Designing a minibinder against a DUF1330 protein

The target was a DUF1330 domain-containing protein from Pseudomonadota, possibly a single domain of a longer chain.

Target sequence: MSDKVYVIANFEISNSEEFRNYEKGFFGILKKHGGEFITFDDTPEKIEGEELKGRVAMWTFNSKNEFDSWYNDEEYQKLSKDHRHPNSVMHNLSVIKSLG

The binder was a helical miniprotein of 93 residues.

Starting sequence: NKKLEELLKAKAKIEKLLESEEDPPSEDDVLDLVQFLMKYDPNRSFDEIWEYYEEFEAAKSDPKAAKKVMKKVAKVAMKVAKKAIKKALKKLQ

Predicted starting complex, target first:
């Protein structure tokens, strides 16, 4: 039985140099909560529907509980407030249940 | 074409990092290499790739050690770039 959840984010980066400070901290905090990075694409190809704007990134956690622990982590929130929020526009950040 | 162009630009950047003996290693350059691997390396997991960045962070107070780590990662990235370019060229045939 899988409690795994997937996280999908679509966001535009407005200050690449400063956003790198978010990137430098993101992966370590992700790993702290048992998360695993899957991929990112800066130029997703639209096949149908509305065009995604900017980067799409995906990662996973072993359960919703680990997602919650990551998102509510004060270290992550400070990293996000200091480096992500002022240097990007978040269009969608969603958690998705696995099928199985 | 767009993927091939991106790969050729990345390869050129990686070559410059491999050839650089006078520049101190840059954290941004290592992050670029790591992100390139996350995007284009089909055989390495996120954990494996992120270990390169952690290795650099552990070594960065010693410029010789840090440069050695950076060049190690750049060599891995060069192999991945060459393989990806070869694959992209075959798809154009």

The site spanned a helical surface of the target (R20, E23, K24, F27, G28, L30, K31), a loop (G35) and neighbouring strands (E36, F37, F40, R55). The binder met it with its second helix (E27, D28, L31, D32, Q35, M38) and its third (F46, W50, E54). All structures and outcomes here are unverified predictions from a structural model, not measurements. Each step mutated the best design so far and was compared with it.

According to the model, the first step, D28Q/M38L/E54Q, greatly decreased binding. No reliable complex emerged. Binder D28 and E54 had formed salt bridges with target K24 and K31, and M38 had rested against target F27 and F37. Neutralizing both acids was a plausible cause, though the leucine could have contributed.

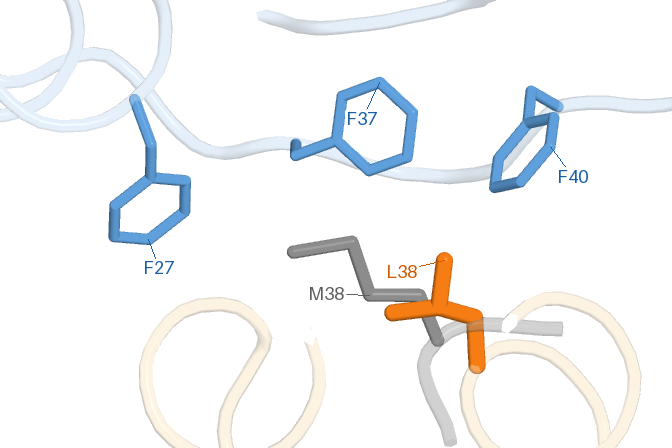
M38L beside target F27, F37 and F40, with the old side chain gray, the new one orange and target residues blue. Each close-up shows one of several predicted models, with close polar atoms joined by dashes; the text follows the consensus of the predictions, so the two can differ.

The predicted verdict on L31F/Y53F/M70K was a plain gain, and all three mutations were carried forward. Binder F31 kept the leucine's contacts with target R20 and K24 and added E23. Binder F53 settled against target K24, which the tyrosine had only grazed, while position 70 stayed off the interface. Nearby, binder D28 traded a backbone hydrogen bond to target R20 for a salt bridge, and binder F46 lost target L30 and E36. Long charged side chains have greasy stems, and covering these with aromatic rings may have helped.

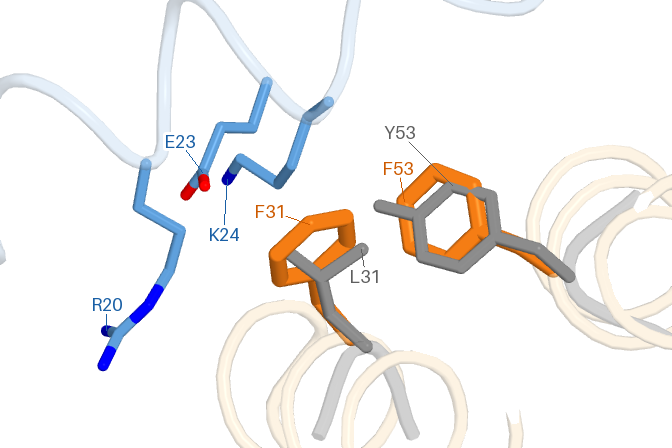
L31F/Y53F with target R20, E23 and K24.

The binder bearing F46H/E54D was predicted to engage the target less tightly. Binder H46 kept the contact with target F37, added I38 and hydrogen-bonded to the backbone of both. But D54, one carbon shorter than glutamate, lost the salt bridge to target K31, suggesting that reach mattered as well as charge.

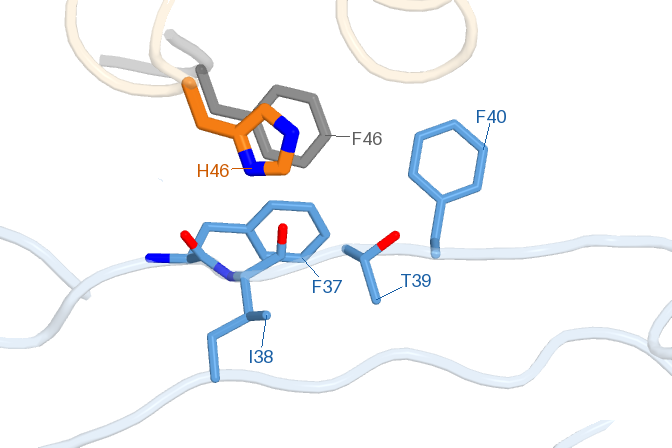
F46H with target F37, I38, T39 and F40.

With E27K/E54W, the binder was expected to bind far less avidly. The model could not place it convincingly. Binder E27 and E54 had paired with target K24 and K31. Both pairs were removed, and the new lysine may have repelled K24.

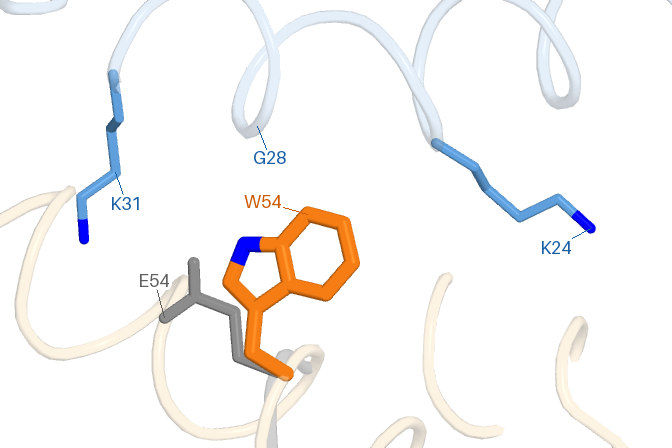
E54W, overlaid on the earlier design's pose, with target K24, G28 and K31.

In the model, F31M/Q35T/F46Y plainly decreased binding. Binder M31 lost target K24, and the short T35 gave up the hydrogen bond to target E23, only brushing F40. Binder Y46 extended from target F37 to I38 and T39, but this wider contact apparently did not compensate.

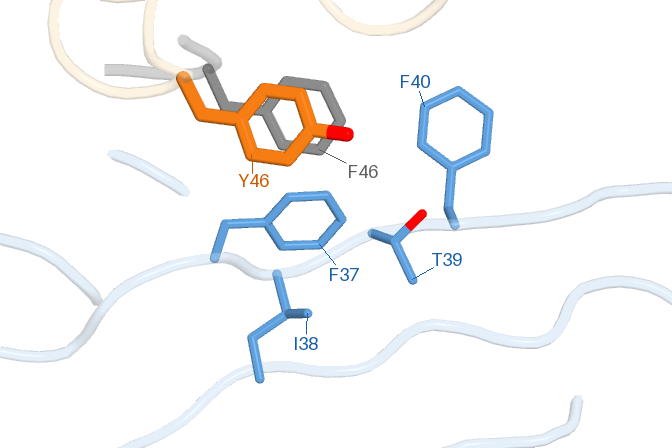
F46Y with target F37, I38, T39 and F40.

The computed verdict on E27K/F31W/F46W was a large loss. No dependable pose was found. The charge facing target K24 was again reversed, while bulkier rings replaced the phenylalanines lying against target R20, E23 and K24 and against target F37. Repulsion or crowding could have been responsible, and no single mutation could be blamed.

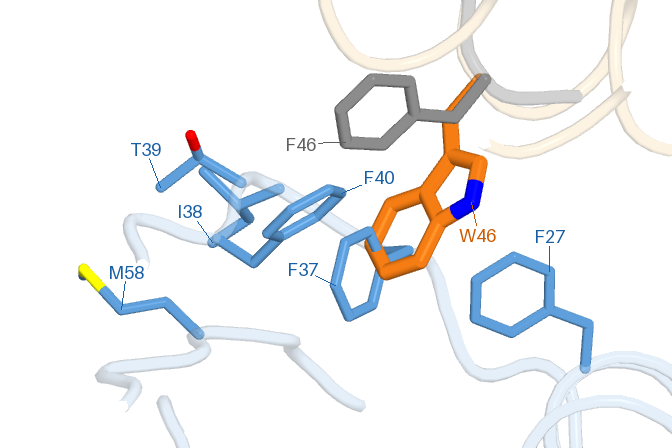
F46W, overlaid on the earlier design's pose, with target F27, F37, I38 and F40.

A binder carrying F53A/E54R was predicted to hold the target far less tightly. Its placement was uncertain. Alanine removed the ring that had covered target K24, and arginine put a positive charge where glutamate had paired with target K31.

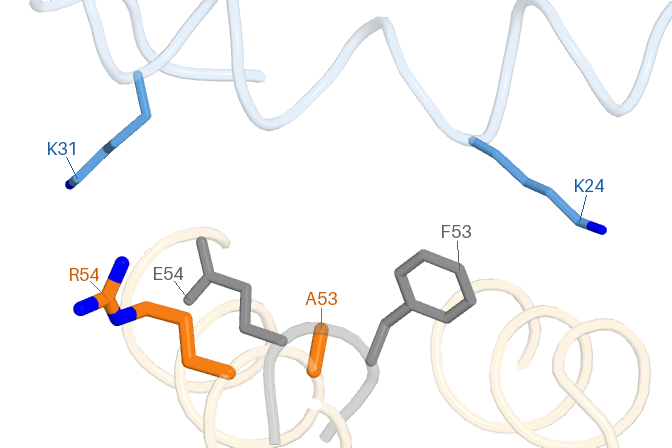
F53A/E54R with target K24 and K31.

With F46W/D47K, the modelled binder bound far more avidly, and both mutations were kept. Binder F46 had touched only target F37, whereas W46 lay against F27, L30, K31, E36 and F37 and hydrogen-bonded to E36. Position 47, previously without a steady contact, now formed a salt bridge with target E36. The indole seemed to fill the space between helix and strand, with lysine securing its edge, though the two shared the credit. F46W had also been part of a large loss, a reminder that a combined result cannot judge each mutation.

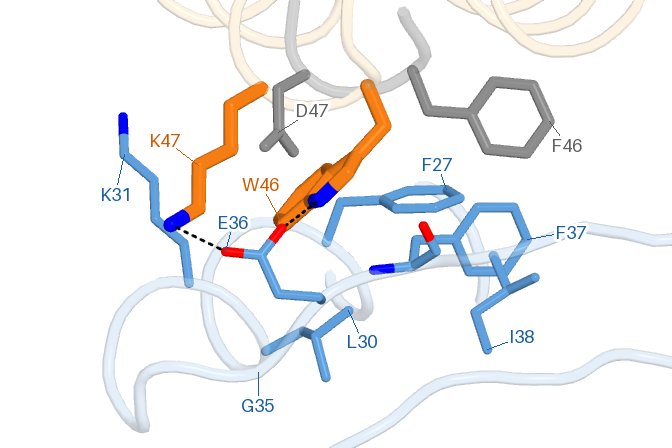
F46W/D47K with target F27, L30, K31, E36 and F37.

The model indicated that K47H/E54H sharply decreased binding. Both salt bridges disappeared: binder H47 scarcely reached target E36, and H54 let go of target K31. Binder E51 picked up K31, but several packing contacts elsewhere were lost. Histidine, shorter and mostly neutral, probably substituted poorly for either charge.

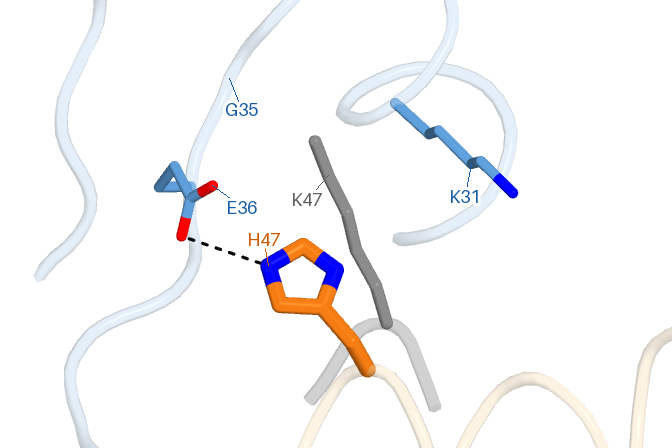
K47H with target K31, G35 and E36.

For E27D/F53L/E54L, the predicted verdict was a heavy loss. The model found no trustworthy arrangement. The mutations shortened one of target K24's acidic partners, replaced the ring beside it and removed the charge facing target K31, any of which could have mattered.

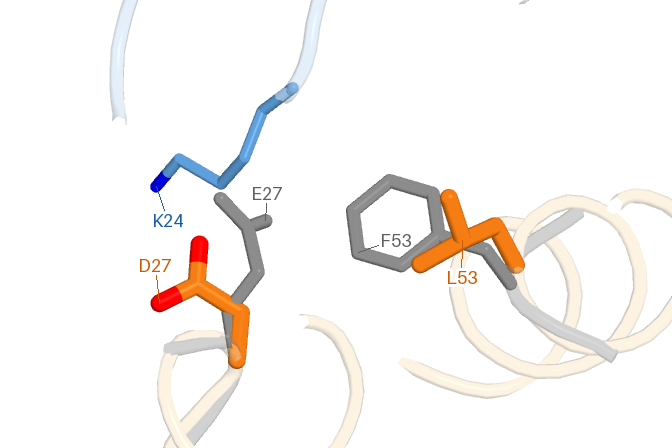
E27D/F53L, overlaid on the earlier design's pose, with target K24.

The binder with Q35M/E51G was computed to engage about as tightly as the best design so far, and was not kept. Binder M35 lost the hydrogen bond to target E23, retained F40 and gained F27, which binder F31 stopped touching. Position 51 had no steady contact before or after. Hydrophobic contact may have made up for the polar one.

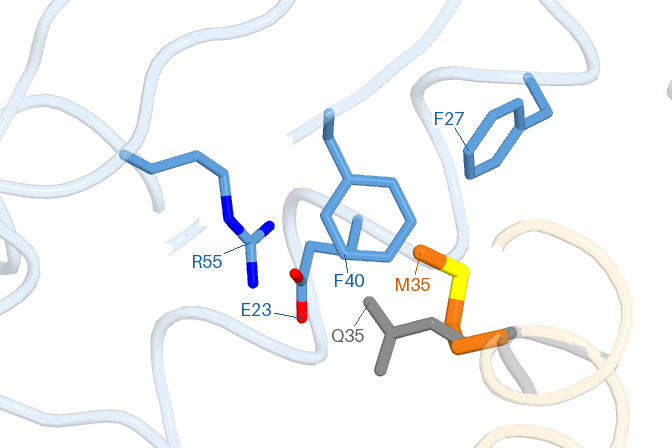
Q35M with target E23, F27, F40 and R55.

With K47A/E54M, binding was expected to be much weaker. Neither new side chain held the target steadily, so the salt bridges to target E36 and K31 were gone. Binder E51 again paired with K31, and again this seemed an inadequate replacement.

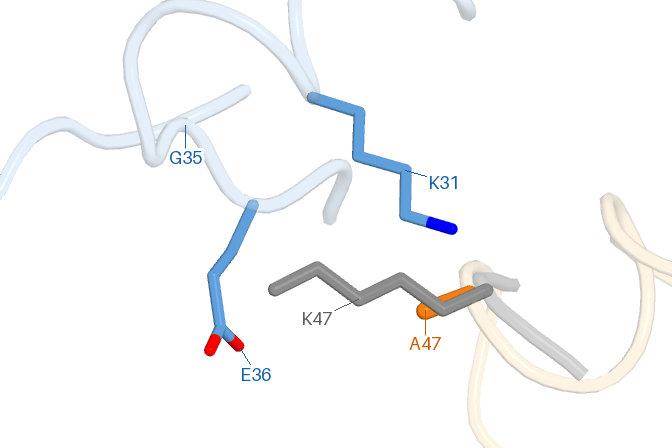
K47A with target K31, G35 and E36.

According to the model, K47Q/W50E/F53H greatly reduced binding. Binder Q47 lost the bridge to target E36 and only grazed K31, and W46 lost its hydrogen bond to E36. Binder E50 still touched target F27 but no longer K24, while H53 stayed against K24. Although E54 was retained, losing the hold on E36 and putting an acid beside a hydrophobic ring were both likely costs.

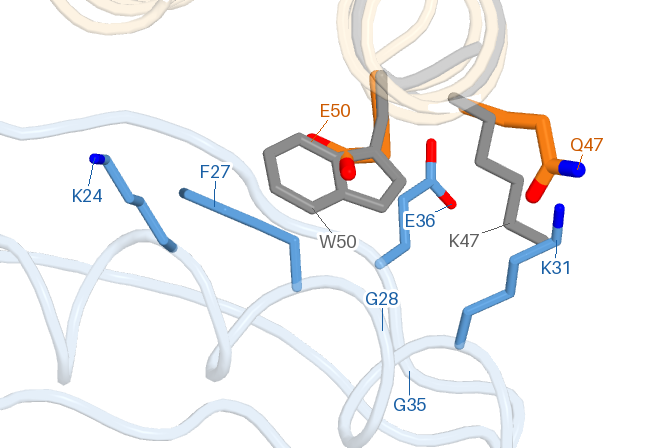
K47Q/W50E with target K24, F27, K31 and E36.

The modelled verdict on M38K/E54Y was a large loss. No credible complex formed. Lysine brought a charge to where methionine had lain against target F27, and tyrosine could not replace the salt bridge to target K31.

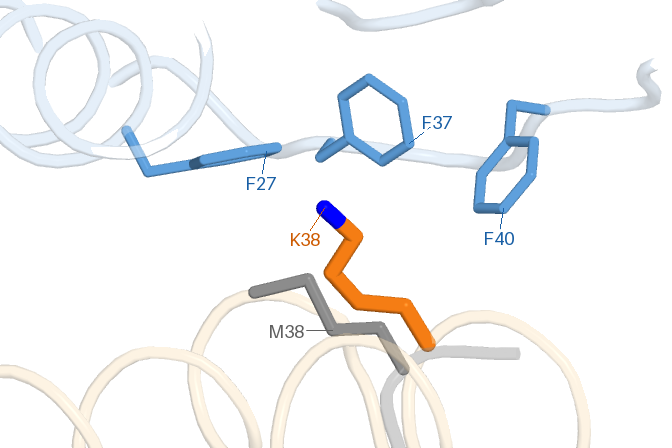
M38K with target F27, F37 and F40.

The binder bearing Q35R/K47R/F53L was predicted to engage far less tightly. Its pose was unresolved. The original residues had contacted target E23 and F40, E36, and K24, respectively. Arginine could in principle pair with either acid, so those contacts did not readily explain the result.

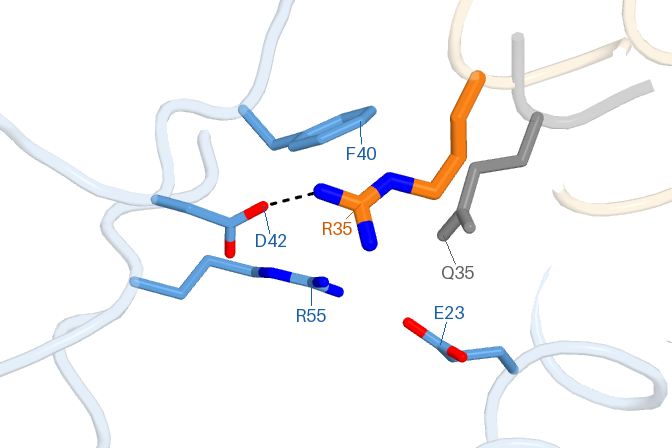
Q35R with target E23, F40, D42 and R55.

With D28N/K71M, the binder was expected to bind much as before, and the mutations were not adopted. Binder N28 lost the salt bridges to target R20 and K24, but still leaned on R20 and hydrogen-bonded to K24. Position 71 made no steady contact. The charge at 28 appeared dispensable, perhaps because binder E27 and D32 served the same target residues.

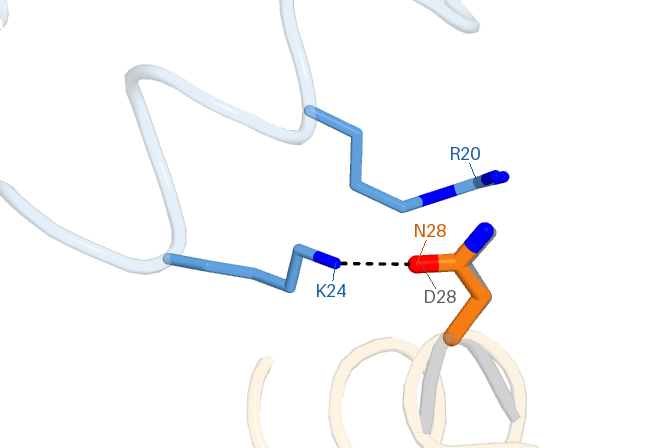
D28N with target R20 and K24.

In the model, D32W/W46R severely decreased binding. The binder could not be positioned with confidence. One mutation removed a salt bridge to target R20, and the other put a charged side chain into the largely hydrophobic space around target F27, L30 and F37.

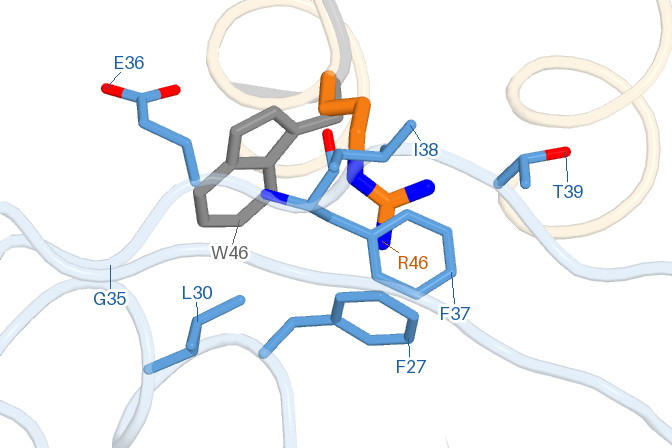
W46R, overlaid on the earlier design's pose, with target F27, L30, E36 and F37.

The best design overall came from the eighth step and carried L31F/F46W/D47K/Y53F/M70K. It was predicted to bind far better than the start, with a confidently modelled interface.

Final sequence: NKKLEELLKAKAKIEKLLESEEDPPSEDDVFDLVQFLMKYDPNRSWKEIWEYFEEFEAAKSDPKAAKKVKKKVAKVAMKVAKKAIKKALKKLQ

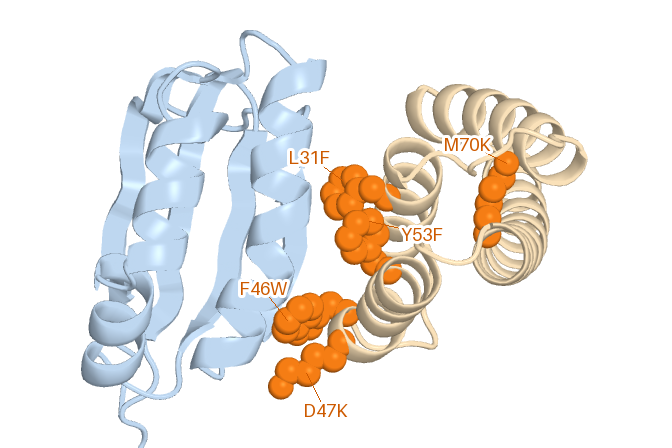
The final complex, with the target pale blue, the binder pale orange and side chains that differ from the start as orange spheres.

The predictions favored a hydrophobic centre bordered by matched charges. In the centre, they favored tryptophan at binder position 46, between target F27, L30 and F37, with M38 and W50 also covering target F27. Phenylalanines at binder positions 31 and 53 suited the stem of target K24. At the border, they favored binder K47 opposite target E36, E54 opposite K31, E27 opposite K24 and D32 opposite R20. Binder position 28 tolerated asparagine, and position 35 tolerated methionine.

The predictions disfavored positive charges facing the target's lysines, charges in the hydrophobic centre and smaller side chains in place of the aromatic rings. Every variant that replaced binder E54 or K47 fared worse, even with the charge conserved. Since no mutation was tested alone, these preferences remain inferences from combinations.